Scientist: A glutamate lies among hydrophobic side chains at this site on our target, a bacterial YdhG-like domain-containing protein.

The target sequence is: MELTSDSKVDEVFKSYPKEVKQQMLHLRKLVLKTASEIEDLEILEETLKWGEPSYVTKHGSTLRMDWKQKNPEQYAMYFKCTSKLVETFKVVFKDKFNFEKSRAILFNLDEKIPETELKECITMALTYHKIKQLPLLGT

The starting nanobody is: QLQLVESGGGLVQAGGSMRLSCAASRNIDTYRVGWHRQAPGKQRELVAKIFYGAIIYADSVKGRFTISRDNTKNTVYLQMNSLKVEDTAVYYCAAQEGILLDPYWGQGTQVTVSS

Computed backbone of the complex, before any changes:
């Protein structure tokens, strides 16, 4: 896997408040590690969309992450709301995650992330167009 | 590395019931686990699959077969009711760690449904 990264992405991660910076860096590491484990994934693009760290692949749906000052006790991973992603995550993972509508997985700052389950969500997003025709995205 | 051992197969009369078990050599809570079957001269086909809260059945077994799992025993079950001669096959347990990885397979157990 080849990573292409916009230099401004590092600045965004450095700009998060101290109390959420490690959580945001952890999400970043999970995305990068998950992408490296996908055999057919050649290029991962790490960029900014609307100022948010965003992850783009040839056959995926864009995955984003951010923390907002308006909700200082939460951070989130975002998925395209018109995709089947979050609706599938709700069926498969149920209450292992907290969801916002059809667009996000929400995390509290003090919460231990279910990493194995989140890596499944990341994989589904990064390969979405290969699996979107499968029942429950190939689960 | 991961080993799957099926048990519970045998001979049963049509209309009868049978429960298959698949014992895993280690924890498979996070795996996609399921049952496939292969009748003589046919391709292996999915029967039922379970992954977290998601369950999928082949149309031919809906309402008659039930997949379940006991994570404390690393075991997956297939309850087969209202058996038909057409259900005669070797039944294989499969466990897949990731959506893009090859599954591990058991050696299979024969189910024979007589009229």
């Amino acid at each position: 896997m080849e990573l292409t990264s916009d230099s401004k992405v590092d600045e965004v991660f450095k700009s998060y408040p101290k109390e959420v910076k490690q959580q945001m860096l952890h999400l970043r590491k999970l995305v990068l590690k998950t992408a490296s484990e996908i055999e057919d994934l050649e290029i991962l693009e790490e960029t900014l969309k609307w100022g948010e760290p965003s992850y783009v692949t040839k056959h995926g749906s864009t995955l984003r992450m951010d923390w907002k000052q308006k909700n200082p006790e939460q951070y989130a991973m975002y998925f395209k709301c018109t995709s089947k992603l979050v609706e599938t995550f709700k069926v498969v993972f149920k209450d292992k995650f907290n969801f916002e509508k059809s667009r996000a997985i929400l995390f509290n700052l003090d919460e231990k992330i279910p990493e194995t389950e989140l890596k499944e969500c990341i994989t589904m997003a990064l390969t979405y167009h290969k699996i979107k025709q499968l029942p429950l995205l190939g689960t | 590395q991961l080993q799957l051992v099926e048990s519970g197969g045998g001979l049963v009369q049509a209309g009868g019931s049978m429960r298959l078990s698949c014992a895993a050599s280690r924890n498979i809570d996070t795996y996609r686990v399921g049952w496939h079957r292969q009748a003589p001269g046919k391709q292996r086909e999915l029967v039922a699959k379970i992954f977290y809260g998601a369950i999928i059945y082949a149309d031919s077994v809906k309402g008659r077969f039930t997949i379940s799992r006991d994570n404390t025993k690393n075991t997956v079950y297939l309850q087969m009711n209202s058996l038909k001669v057409e259900d005669t096959a070797v039944y294989y347990c499969a466990a897949q760690e990731g959506i893009l990885l090859d599954p591990y397979w058991g050696q299979g157990t024969q189910v024979t449904v007589s009229s």

Numbering runs sequentially along each chain. How should I read the results?

Colleague: The structures and binding effects all come from a prediction model, so take them as plausible estimates rather than measurements.

Scientist: What does I99Y do in the binder's CDR3?

Colleague: Predicted binding is reduced. Ile99 rests against the target's Gly138, and a tyrosine ring may be too bulky there, though the candidate's placement is uncertain.

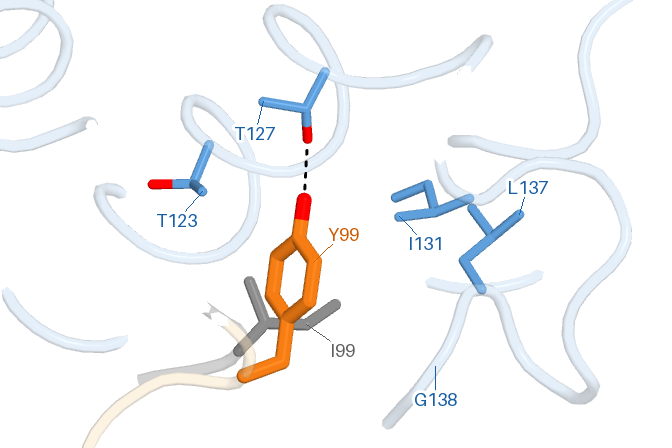
I99Y is shown with the old side chain gray, the new one orange and target residues, including Ile131 and Gly138, blue. These views use one predicted model apiece and draw its polar contacts as dashes; the text goes by what most predictions agree on, which may be fewer bonds.

Scientist: And T30L/Y52G, in CDR1 and CDR2?

Colleague: That pair comes out behind in the prediction. Thr30 touches the target's Thr116, while Tyr52 lies against its Val92, Phe93, Lys96 and Glu117. Glycine removes that whole side chain, but without a reliable structure I cannot divide the blame.

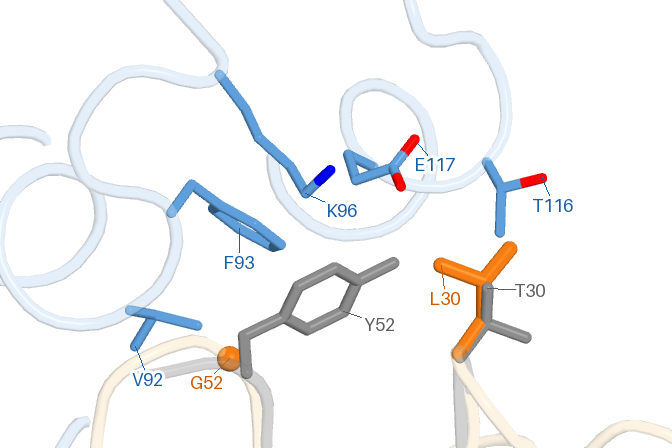
T30L/Y52G is overlaid on the earlier pose, near target Phe93, Thr116 and Glu117.

Scientist: What about F51L in CDR2?

Colleague: Computed binding goes down. Phe51 sits among the target's Val92, Phe93, Glu120 and Thr139. Leucine's contacts are unresolved, but it probably cannot fill that space as a flat ring does.

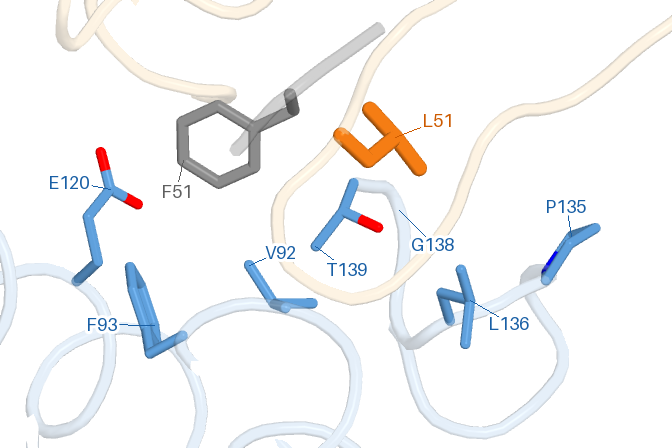
F51L is superimposed on the earlier pose, beside target Val92, Phe93, Glu120 and Thr139.

Scientist: How does Y52T fare?

Colleague: It is predicted to bind more weakly, with no dependable placement. Tyr52 hydrogen-bonds to the target's Glu117. Threonine also has a hydroxyl, but presumably lacks the reach and surface of the ring.

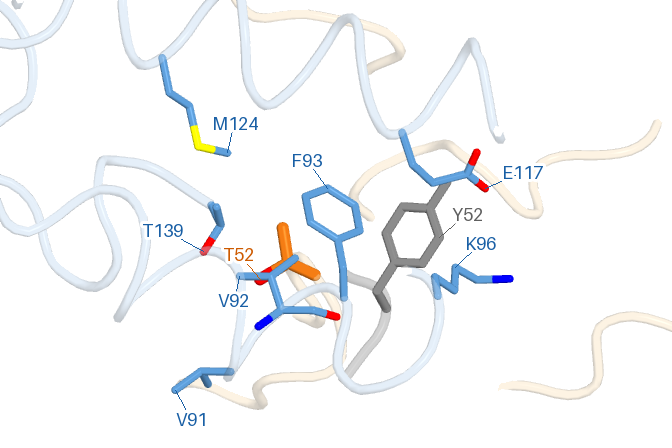
Y52T is laid onto the earlier pose, with target Val92, Lys96 and Glu117.

Scientist: What happens with T30E?

Colleague: Predicted binding drops. Thr30 meets the target's Thr116, next to Glu117, so an added negative charge might be repelled. The modelled complex is too uncertain to confirm that.

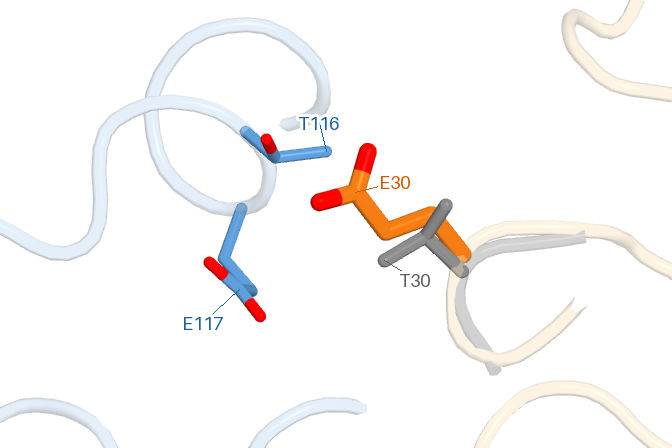
T30E is overlaid on the earlier pose, beside target Thr116 and Glu117.

Scientist: And F51Y/I56Y, both in CDR2?

Colleague: The candidate falls behind in the prediction and has no clear binding geometry. Phe51 gains a hydroxyl in partly hydrophobic surroundings, while Ile56, which only grazes the target's Pro135 and Thr139, becomes bulkier. Either could be responsible.

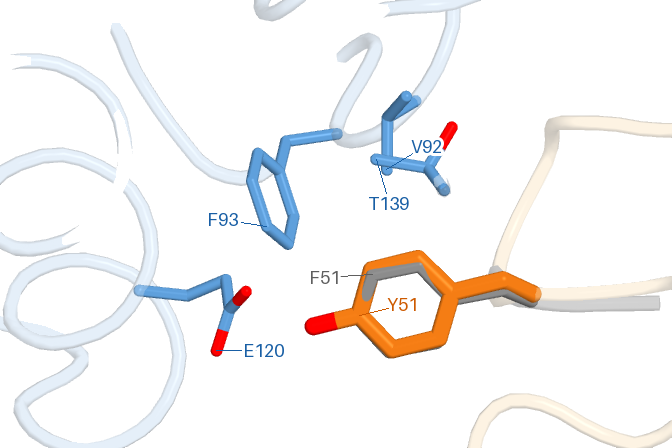
F51Y is shown among target Val92, Phe93, Glu120 and Thr139.

Scientist: What of Y52F/I99L?

Colleague: Computed binding is reduced, and the new contacts are unclear. Phenylalanine keeps the ring but cannot hydrogen-bond to the target's Glu117, while leucine shifts a branch near its Gly138. This pair alone cannot separate those effects.

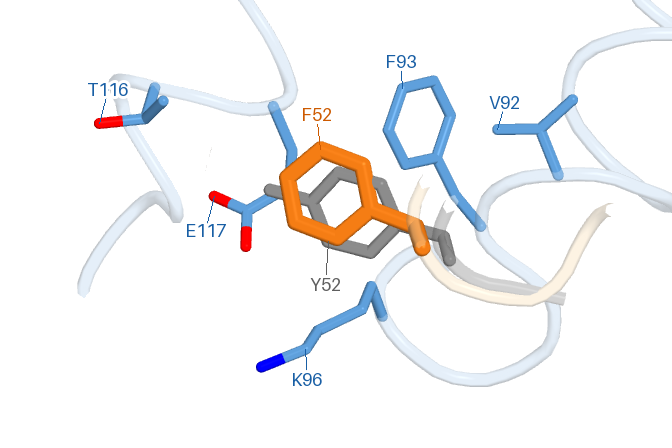
Y52F appears with target Phe93, Lys96 and Glu117.

Scientist: And Y52G by itself?

Colleague: It comes out behind in the prediction, so glycine is costly even without T30L. No trustworthy arrangement emerges, plausibly because both the ring's packing and the hydrogen bond are gone.

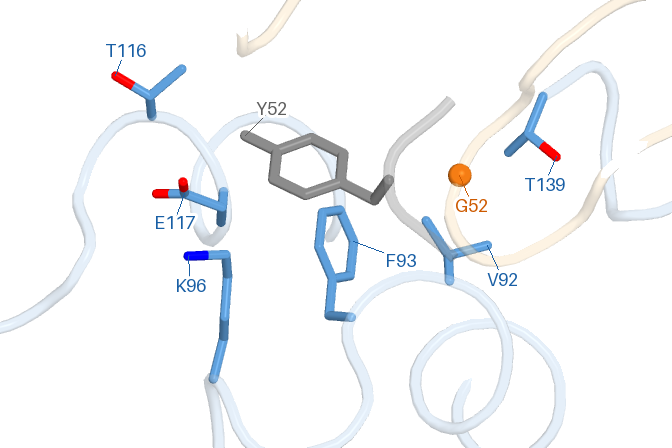
Y52G is placed on the earlier pose, near target Val92, Phe93 and Glu117.

Scientist: How about Y52R/L100F?

Colleague: Weaker binding is predicted, with the orientation in doubt. Arginine could in principle pair with the target's Glu117, but its flexible chain may replace a ring poorly. CDR3's Leu100, which just brushes target Ile38 and Thr127, also grows, so the cause stays open.

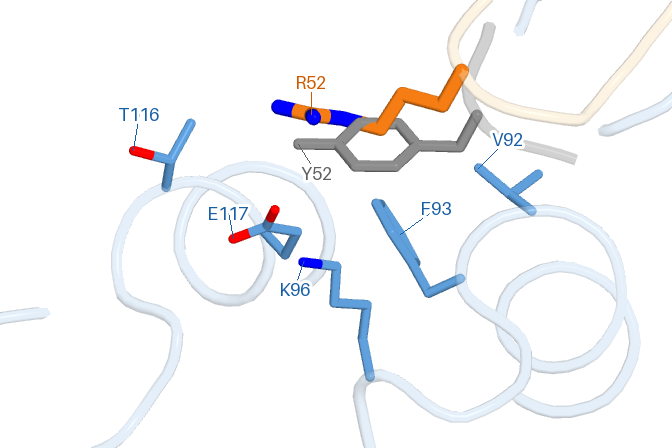
Y52R is drawn beside target Phe93, Lys96 and Glu117.

Scientist: What does R32N/Y52E do?

Colleague: Computed binding falls. CDR1's Arg32 forms a salt bridge with the target's Glu120, which neutral asparagine cannot keep, and Glu52 would bring negative charge toward its Glu117. Both seem unfavorable, although the candidate cannot be placed reliably.

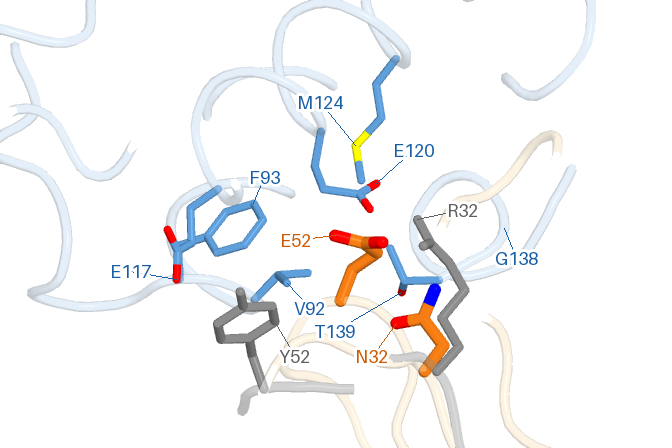
R32N/Y52E is superimposed on the earlier pose, with target Glu117 and Glu120.

Scientist: And I99L alone?

Colleague: Predicted binding is improved, and this replaces the start as the best design so far. Leu99 keeps the contact with target Gly138 and adds Thr123 and Ile131, probably because branching farther from the backbone fits better. That also points to Y52F, and its missing hydroxyl, as the liability in Y52F/I99L.

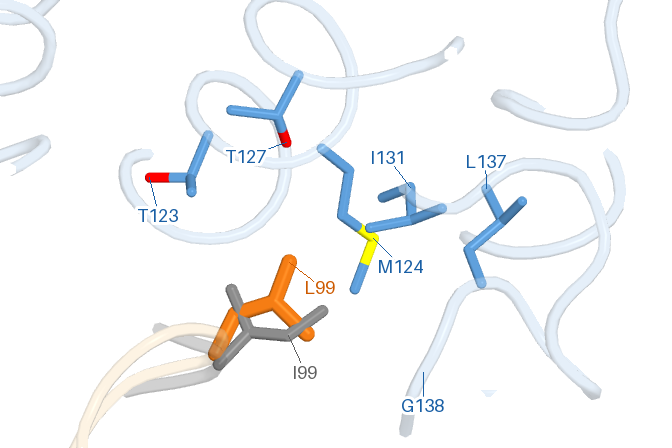
I99L is shown with target Thr123, Ile131 and Gly138.

Scientist: With Leu99 kept, what about R32F/I56Y?

Colleague: That candidate is predicted to bind more weakly. In the best design so far, Arg32 pairs with the target's Glu120, hydrogen-bonds to its Gly138 backbone and touches Thr139, while Ile56 lies against target Pro135 and Leu136. Phenylalanine cannot make those polar interactions, but the new geometry is uncertain and Tyr56 may contribute too.

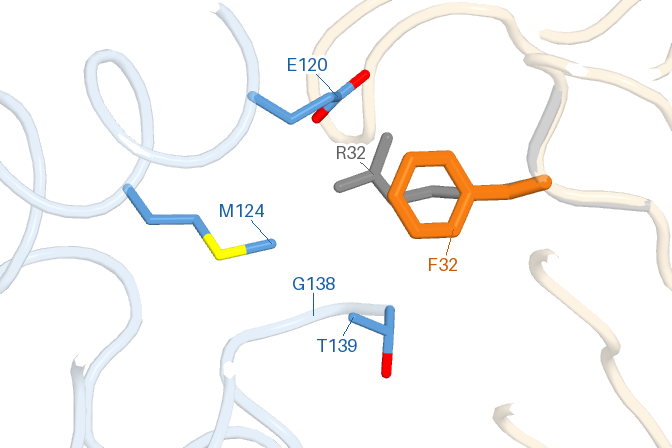
R32F is overlaid on the earlier pose, near target Glu120, Gly138 and Thr139.

Scientist: How does G53A/D102P fare?

Colleague: It comes out far ahead in the prediction, and both substitutions carry forward. In CDR2, Ala53 retains the backbone hydrogen bond to target Val92 and adds contact with Lys94. In CDR3, neither Asp102 nor Pro102 steadily touches the target, though proline might stiffen the loop or help by removing a charge. Neither substitution can take sole credit.

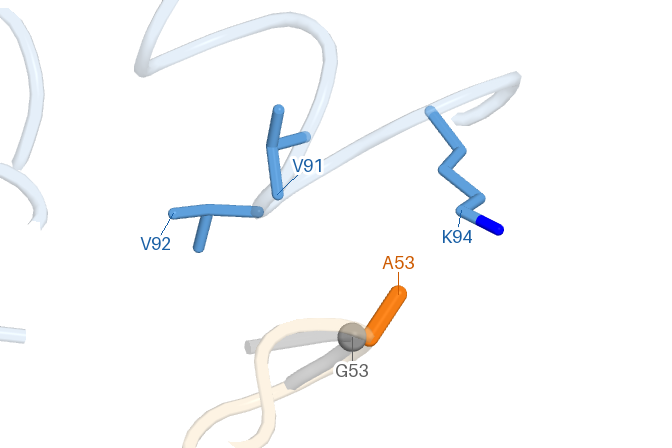
G53A appears beside target Val91, Val92 and Lys94.

Scientist: What does adding G98K in CDR3 do?

Colleague: Computed binding goes up, making this the best design so far. Its own contacts hardly explain why: Gly98 skims the target's Glu120, and Lys98 only skims its Glu37. Elsewhere, binder Leu100 and Leu101 gain contacts with target Lys130 and Glu39 respectively, while Phe51 loses target Phe93. Lysine may reposition the loop or complement the acidic surroundings.

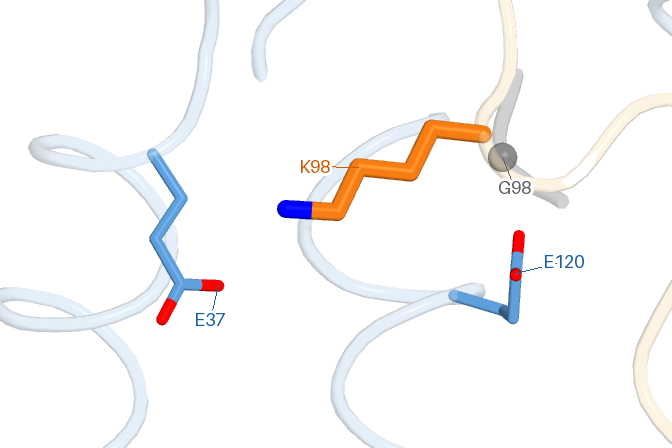
G98K is drawn with target Glu37 and Glu120.

Scientist: And L99Y?

Colleague: Predicted binding is greatly reduced, so Leu99 stays. Tyrosine still meets the target's Ile131 and Gly138 but trades Thr123 for Leu134. Binder Arg32 loses its hydrogen bond to Gly138, and Leu100 loses target Thr127 and Lys130. The larger ring seems to disturb neighboring interactions, consistent with I99Y.

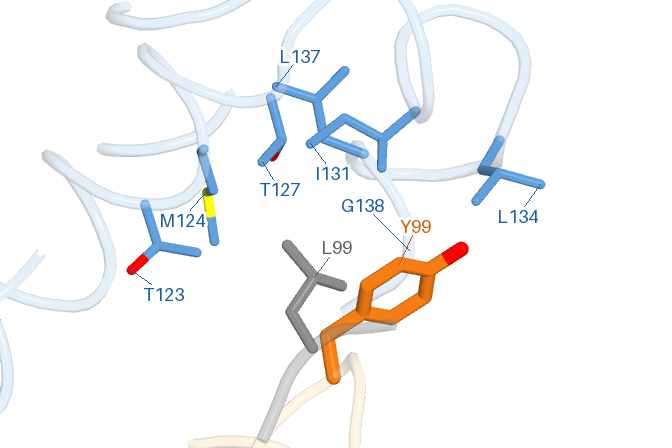
L99Y is shown among target Thr123, Ile131, Leu134 and Gly138.

Scientist: What about L100Y?

Colleague: Predicted binding is essentially unchanged, and the substitution is not kept. Leu100 rests against the target's Thr127, Lys130 and Ile131. Tyrosine instead meets Glu37, Ile38 and Thr123, hydrogen-bonding to the Glu37 backbone. Meanwhile, binder Leu99 loses target Thr123 and Leu101 loses target Glu39, so gains and losses apparently cancel.

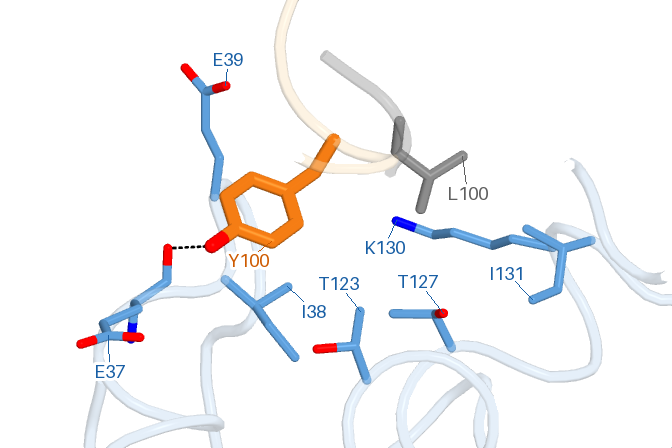
L100Y appears with target Glu37, Ile38, Thr123 and Lys130.

Scientist: Which design is best overall?

Colleague: The one carrying G53A/G98K/I99L/D102P. It has a confidently modelled interface and is predicted to bind far more tightly than the start.

Its sequence is: QLQLVESGGGLVQAGGSMRLSCAASRNIDTYRVGWHRQAPGKQRELVAKIFYAAIIYADSVKGRFTISRDNTKNTVYLQMNSLKVEDTAVYYCAAQEKLLLPPYWGQGTQVTVSS

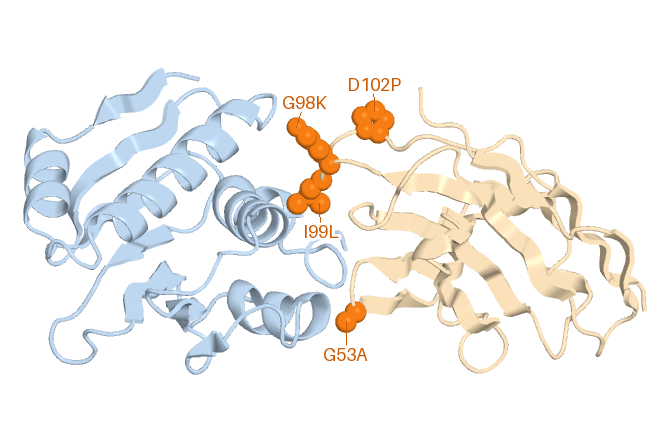
The whole final complex shows the target in pale blue and the binder in pale orange, with side chains that differ from the start as orange spheres.

Scientist: So what does this target want from a binder?

Colleague: The predictions favor arginine at binder position 32, facing target Glu120 and the chain's end, with phenylalanine at 51 and tyrosine at 52 against the patch around target Val92. Position 52 appears to need both the ring and its hydroxyl, which can reach target Glu117. Binder Lys49 and Ile56 also hold the target's tail, through backbone hydrogen bonds and hydrophobic contact respectively.

In CDR3, they favor leucine at 99 and lysine at 98, and accept leucine or tyrosine at 100. Ala53 and Pro102 are favored as a pair. They argue against glutamate at 30, smaller side chains at 51 or 52, and tyrosine at 99.